# An antibody Fv against a DUF493 protein

The target is a DUF493 domain-containing protein from Cytophagales.

Target (residues cited without a prefix): MKEKFNEAAFKERLEAQTSFPTLYPFKFIVPKKSLAELKALFPNRQLVFKDSSKGNYTSVSFQLMVPNSERILEVYRKAATVEGLIAL

Starting Fv (heavy chain H: and light chain L:, each numbered sequentially): VH: EVQLQQSGPGLVKPSQTLSLTCAISGDSSSGDVQLWNWIRQSPSRGLEWLGRTNLRPYIRNDYAVSVKSRITINPDTSKNQFSLQLNSVTPEDTAVYYCARRAIKLDEDSFFFILDVWGQGTMVTVSS VL: QAVVTQPASVSGSPGQSITISCTGTSSDSGILDDISWYQQHPGKAPKLIIYEVSNRASGISYRFSGSKSGNTASLTISGLQAEDEANYYCSSYFFTPSFGGGTKVTVL

Every structure and binding outcome here is computed rather than measured.

## CDR-H2, CDR-H3 and CDR-L3

In CDR-H2, H:R56 rests against Y76 and A87, while H:F113 of CDR-H3 meets Y57. Would one anticipate H:R56K + H:F113H to bind less well than the starting design, our first incumbent?

Prediction: Yes, weaker binding is anticipated. The variant cannot be placed reliably on the target, so no contacts tell us which replacement is responsible.

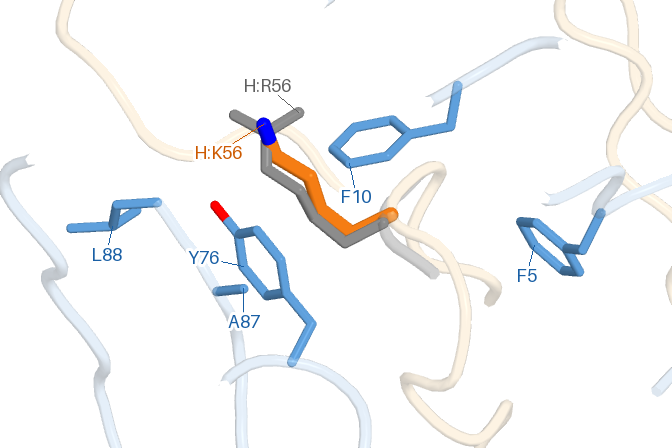
H:R56K near target Y76, A87 and L88, with the old side chain gray, the new one orange and target residues blue. In every panel, a dashed line is a polar contact in that particular model; some don't hold up in repeat predictions, and the text doesn't count them.

H:F111 lies across I29, K50 to S52 and Y57 to S59, with a backbone hydrogen bond to S53. H:L55 grazes F5, and the backbone of L:F94 in CDR-L3 bonds to N56. Is H:L55I + H:F111M + L:F94Y expected to be worse at binding than the incumbent?

Prediction: Yes, worse. No dependable complex emerges. Flexible methionine may cover the target's strands less well than a flat ring, though it is not tested alone.

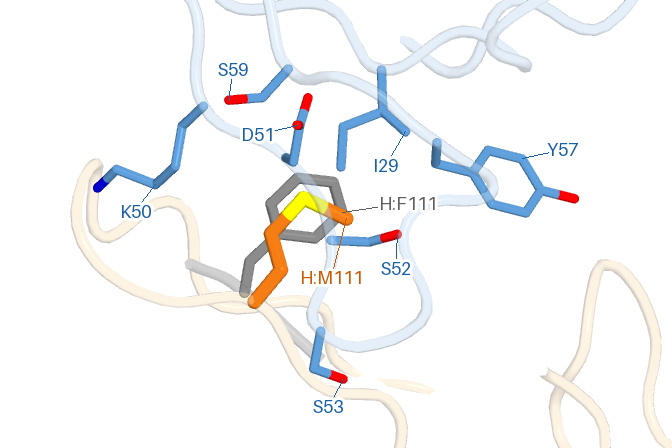
H:F111M, overlaid on the earlier pose, among target I29, K50 to S53, Y57 and S59.

H:Y58 sits against helical residues E7, L73, Y76 and R77, hydrogen bonding to E7 and R77. H:F113 touches Y57, and the L:Y93 backbone bonds to K54. Does H:Y58H + H:F113Y + L:Y93E gain or lose predicted affinity?

Prediction: It loses affinity. Its placement is uncertain, but one possibility is that the smaller, more polar histidine fills the helical patch poorly.

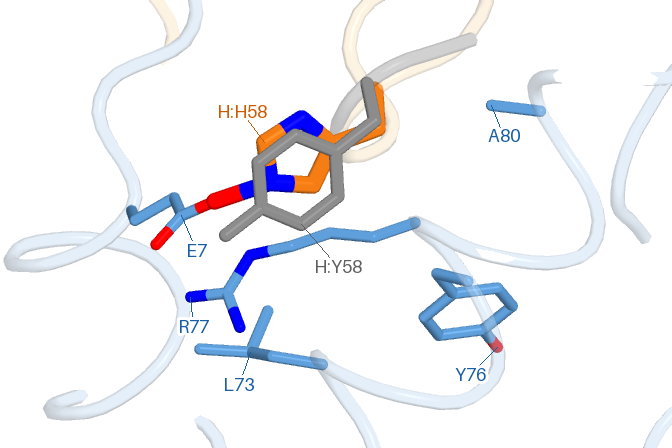
H:Y58H beside target E7, L73, Y76, R77 and A80.

L:F94 and L:F95 hydrogen bond through their backbones to N56 and Y57, respectively. If L:F94R + L:F95Y went into the binder, would the modelled complex be more or less stable?

Prediction: More stable, and this variant becomes the incumbent. L:Y95 leans on Y57, while L:R94 only brushes N56 and Y57. Farther away, H:Y63, H:K68 and H:I71 pick up contacts with K2. More polar side chains may suit this edge of the site, but the two replacements cannot be judged separately.

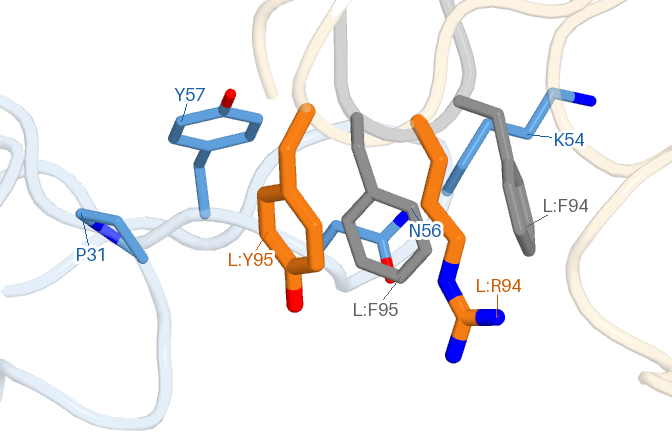
L:F94R + L:F95Y near target P31, K54, N56 and Y57.

In CDR-H3, H:I104 contacts I29, and H:F113 now reaches both Y57 and I86. What is H:I104T + H:F113L computed to do to binding?

Prediction: It impairs binding severely. With no trustworthy structure, we can only infer that a small, polar threonine is a poor partner for I29, or that leucine fits badly between Y57 and I86.

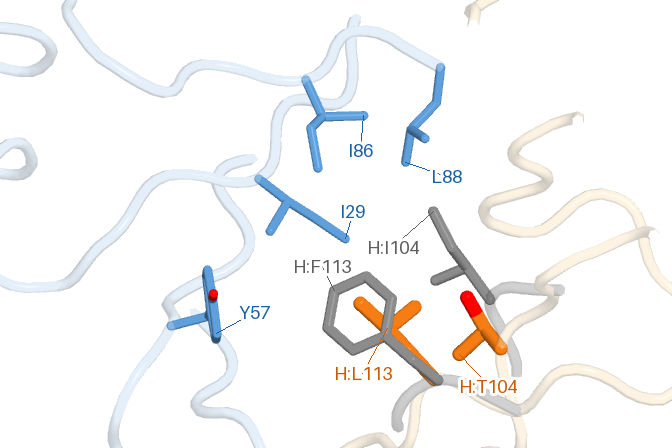
H:I104T + H:F113L with target I29, Y57, I86 and L88.

H:R56 lies against A87, and L:R94 skims N56 and Y57. Suppose we are deciding whether to order H:R56K + L:R94A: should we expect better or worse binding than the incumbent's?

Prediction: Far worse, with no well-defined binding mode. H:R56K has now featured in two setbacks, which casts suspicion on the lysine without isolating it.

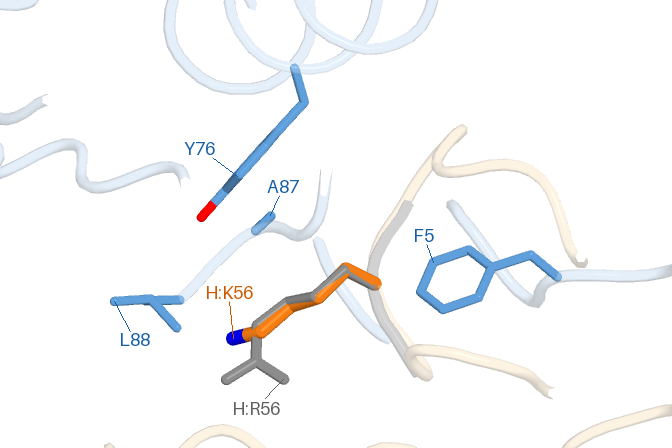
H:R56K beside target F5, Y76, A87 and L88.

## The target's helices and loops

Near the target's C-terminus, H:L35 and H:N54 touch I86, and H:N54 bonds to the A87 backbone. H:Y58 holds its helical patch, and H:N61 meets E3. Would one anticipate H:L35I + H:N54F + H:Y58N + H:N61L to bind less well than the incumbent?

Prediction: Yes, much weaker binding is anticipated. The new contacts cannot be established. Phenylalanine has no side-chain group to bond with A87, and asparagine lacks tyrosine's broad ring, so either change could contribute.

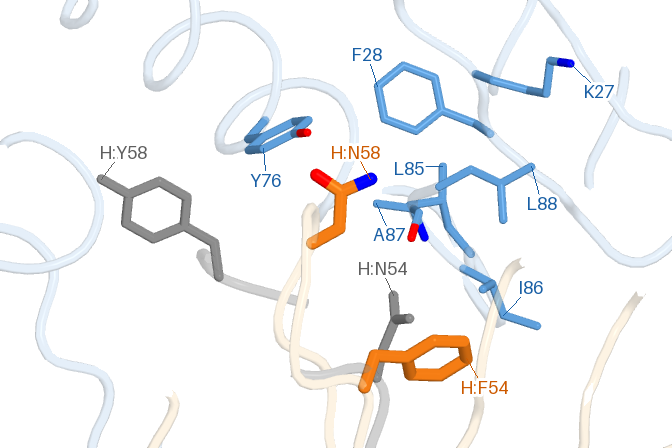
H:N54F + H:Y58N, overlaid on the earlier pose, near target Y76 and L85 to L88.

H:Y58 offers both a ring to the helices and hydrogen bonds to E7 and R77. In CDR-L1, L:D33 hardly reaches K54. Is H:Y58F + L:D33S predicted to be worse at binding than the incumbent?

Prediction: No, they are comparable, and the incumbent stays. H:F58 keeps the packing without the hydrogen bonds, L:S33 grazes K54 and N56, and H:K68 loses its bond to K2. The ring at H:58 seems to matter more than the hydroxyl.

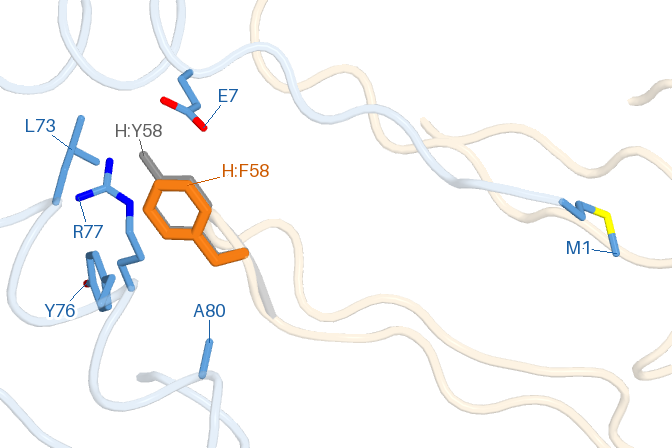
H:Y58F against target E7, L73, Y76 and R77.

Take those two positions again, adding H:F113, which rests on Y57 and I86, and L:Y93, which now just brushes Y57. Does H:Y58F + H:F113I + L:D33N + L:Y93N gain or lose computed affinity?

Prediction: It gains affinity, and all four replacements carry forward. L:N33 lies against K54 and hydrogen bonds to its backbone and to N56. H:F58 keeps the helical patch, H:I113 retains Y57, and L:N93 skims N56 and Y57. In CDR-H2, H:R56 gains bonds to Y76 and L88 as H:N54 releases I86 and A87. Asparagine can donate hydrogen bonds where aspartate cannot, making L:N33 a plausible but unproven contributor.

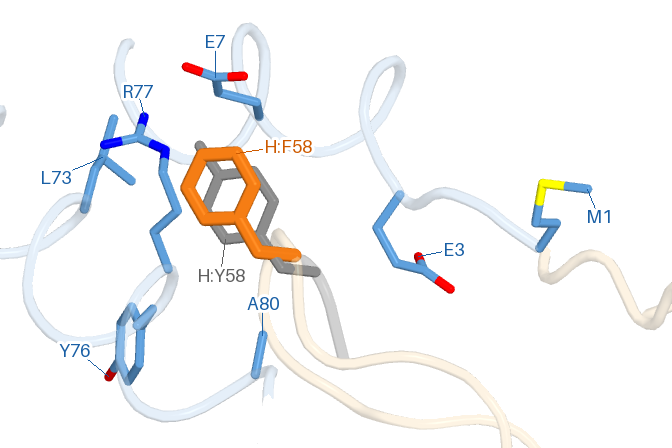
H:Y58F among target E3, E7, L73, Y76, R77 and A80.

H:D107 now has no lasting partner on the target, and L:T96 only grazes Y57. With H:D107I + L:T96P in the binder, would the modelled complex be more or less stable?

Prediction: More stable, giving a new incumbent. H:I107 merely brushes S53, and L:P96 brushes K33, which explains little. Elsewhere, H:R52 and H:N54 gain bonds to the L85 and A87 backbones and H:L55 meets L88, while some helix contacts lapse. Proline might act indirectly by stiffening CDR-L3.

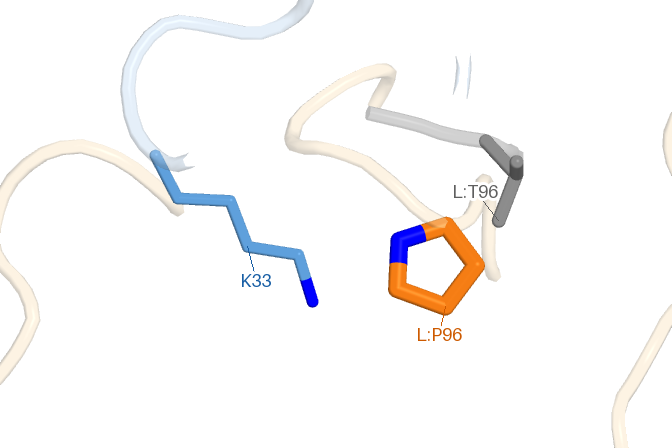
L:T96P near target K33, with the old binder overlaid on the new pose.

L:N93 now hydrogen bonds to N56 and Y57 and lies against Y57, while L:R94 touches and bonds to N56. What is L:N93L + L:R94W expected to do to binding?

Prediction: It leaves binding about unchanged, so neither replacement is kept. L:L93 stays on Y57, L:W94 covers K33 and N56, and the L:Y95 backbone gains a bond to K33. These contacts may offset the lost bonds to N56.

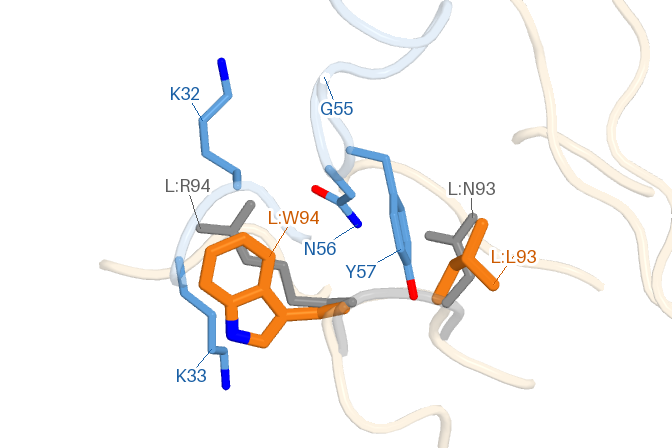
L:N93L + L:R94W with target K33, N56 and Y57.

H:N54 bonds to the L85 and A87 backbones, H:I59 nestles against Y76, A80 and A87, and H:R60 makes no persistent contact. If we are weighing an order for H:N54K + H:I59Q + H:R60I, is its predicted binding better or worse than the incumbent's?

Prediction: Better, and it takes over as incumbent. H:K54 lies along I86 and bonds to the A87 backbone, H:Q59 bonds to N6, and H:I60 covers A80. H:P57 gains Y76, A87 and L88, while H:R56 lets go of Y76 and A87. The replacements may cooperate, with H:60 taking on the hydrophobic role and leaving H:59 free for a polar one.

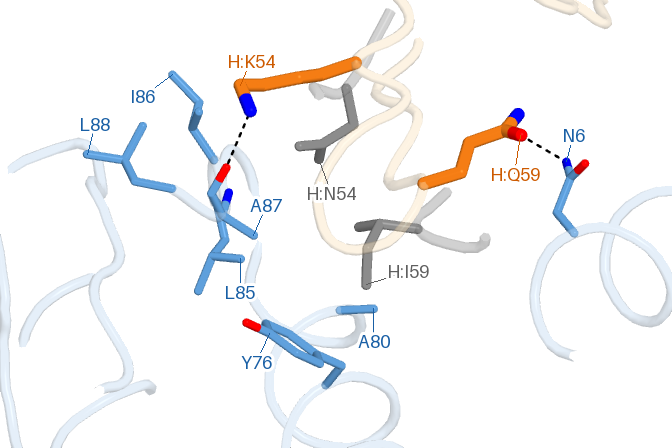
H:N54K + H:I59Q near target N6, Y76, A80, I86 and A87.

## Around the target's strands

H:F111 still spans I29, Y57 and their neighbours, L:R94 bonds to N56, and H:I107 has no consistent partner. Would one anticipate H:I107R + H:F111D + L:R94K to bind less well than the incumbent?

Prediction: Yes, weaker binding is anticipated. Neither H:D111 nor H:R107 holds on to the target, L:K94 touches N56 without bonding, and H:I104 leaves I29. The likeliest cause is a short, charged side chain where a ring had covered nonpolar surface.

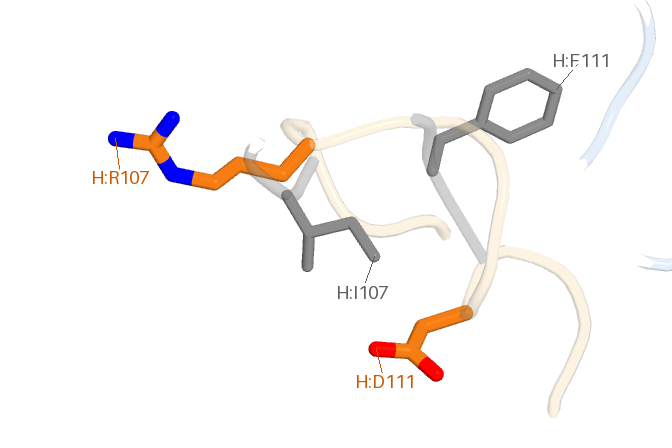
H:I107R + H:F111D, with the old binder overlaid on the new pose and no target residue close enough to draw.

H:P57 fits among F10, Y76, A87 and L88, while L:Y95 now contacts P31, K33, Y57, E83 and G84. Would H:P57W + L:Y95Q make the modelled complex more or less stable?

Prediction: Much less stable. The binder shifts, H:W57 finds no firm contact, L:Q95 moves to G84 and I86, and H:L35 and H:K54 lose I86. Tryptophan may be too bulky for the proline's niche, and glutamine probably cannot match the tyrosine ring's coverage.

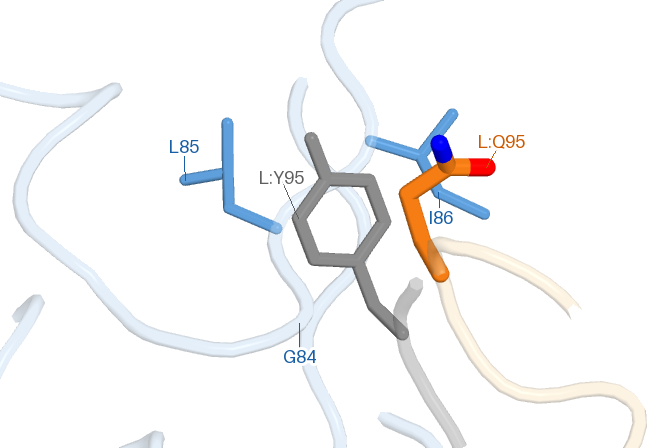
L:Y95Q near target G84, L85 and I86, with the old binder overlaid on the new pose.

H:R56 now sits near R13, another positive charge, and H:D109 grazes K50. H:F111 and L:Y95 hold their broad patches around Y57. Does H:R56K + H:D109N + H:F111Q + L:Y95F gain or lose predicted affinity?

Prediction: It loses a great deal. H:N109 bonds to K27 and L:F95 keeps most of the tyrosine's packing, but H:K56 only skims A87 and H:Q111 scarcely reaches S53. H:I104 and H:S110 also lose their holds on I29 and D51. Removing the H:F111 ring is again a likely cause, though other replacements may share the blame.

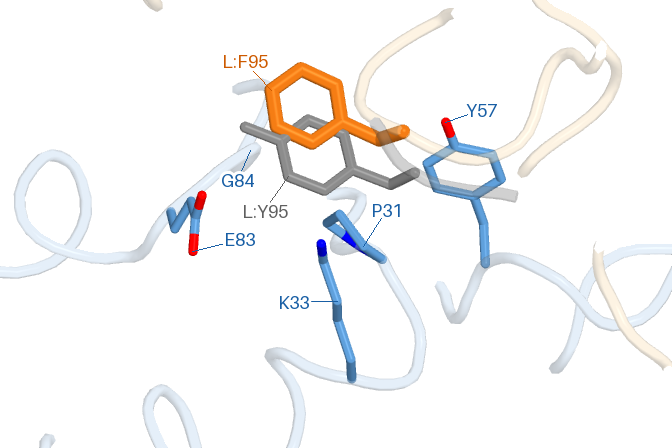
L:Y95F among target P31, K33, Y57, E83 and G84.

The L:G30 backbone hydrogen bonds to N56, and L:Y95 occupies its patch between P31, Y57 and G84. What is L:G30R + L:Y95F computed to do to binding?

Prediction: It impairs binding greatly, leaving no reliable complex to inspect. Glycine may allow a CDR-L1 shape that arginine resists. L:Y95F also recurs in a large loss, so the hydroxyl could matter here.

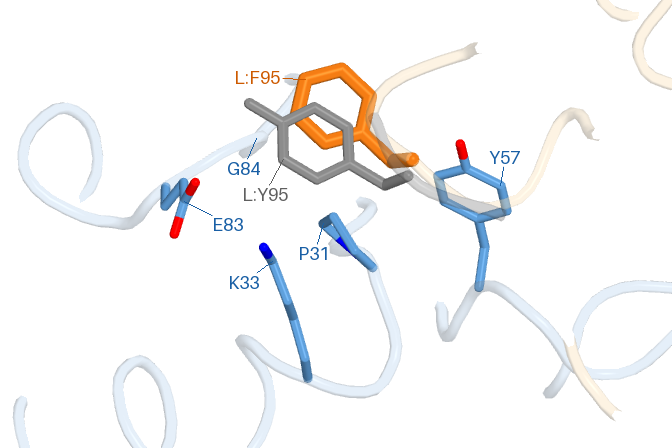
L:Y95F, overlaid on the earlier pose, with target P31, K33, Y57, E83 and G84.

H:F112 lightly touches S53, and L:D34 rests against K54. Is H:F112L + L:D34G expected to enhance or impair binding?

Prediction: It impairs binding, and the incumbent stands. H:L112 still grazes S53, but L:G34 only brushes K54 and N56. L:G30 loses its bond to N56, and L:N33 trades its K54 bond for a backbone bond to N56. Removing an acidic side chain beside the lysine may loosen this whole loop.

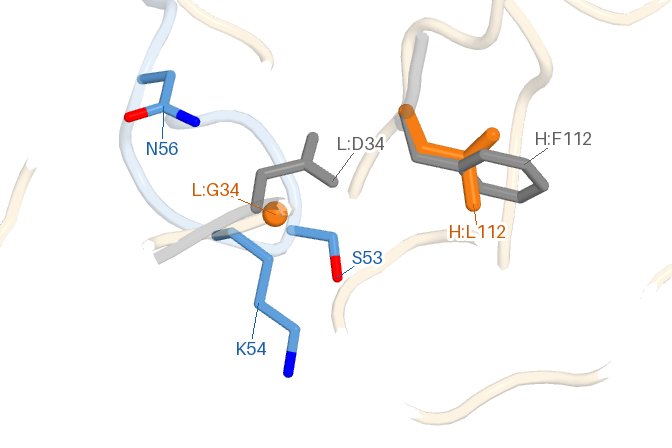
H:F112L + L:D34G beside target S53, K54 and N56.

## The whole interface

The best design, predicted to bind far better than the start, carries H:N54K + H:Y58F + H:I59Q + H:R60I + H:D107I + H:F113I + L:D33N + L:Y93N + L:F94R + L:F95Y + L:T96P.

Final Fv: VH: EVQLQQSGPGLVKPSQTLSLTCAISGDSSSGDVQLWNWIRQSPSRGLEWLGRTKLRPFQINDYAVSVKSRITINPDTSKNQFSLQLNSVTPEDTAVYYCARRAIKLIEDSFFIILDVWGQGTMVTVSS VL: QAVVTQPASVSGSPGQSITISCTGTSSDSGILNDISWYQQHPGKAPKLIIYEVSNRASGISYRFSGSKSGNTASLTISGLQAEDEANYYCSSNRYPPSFGGGTKVTVL

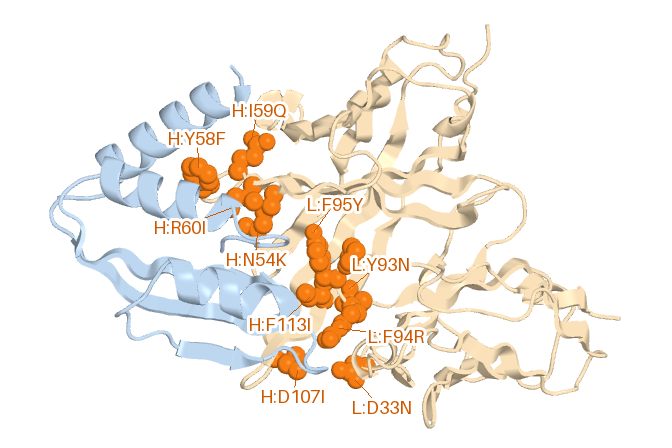
The final complex, with the target pale blue, the binder pale orange and side chains that differ from the start as orange spheres.

What, then, does this target want? The predictions favor three aromatic anchors: phenylalanine at H:111 across the strands, phenylalanine or tyrosine at H:58 against the helices, and tyrosine at L:95 near P31 and Y57. Compact nonpolar residues support them, with H:P57 by F10 and Y76, H:I60 on A80, H:L35 and H:I104 around I86 and I29, and H:I113 on Y57.

Around these anchors, the predictions favor hydrogen-bond donors. H:R52 and H:K54 address the backbone of the target's tail, H:Q59 reaches N6, and L:N33 and L:R94 engage the loop at K54 and N56, with acidic L:D34 beside the lysine.

Because every variant combines replacements, advice on single positions remains an inference. With that caution, the predictions argue against removing the rings at H:58, H:111 or L:95, adding bulk at H:57 or L:30, placing lysine at H:56 or threonine at H:104, and stripping the side chain from L:34.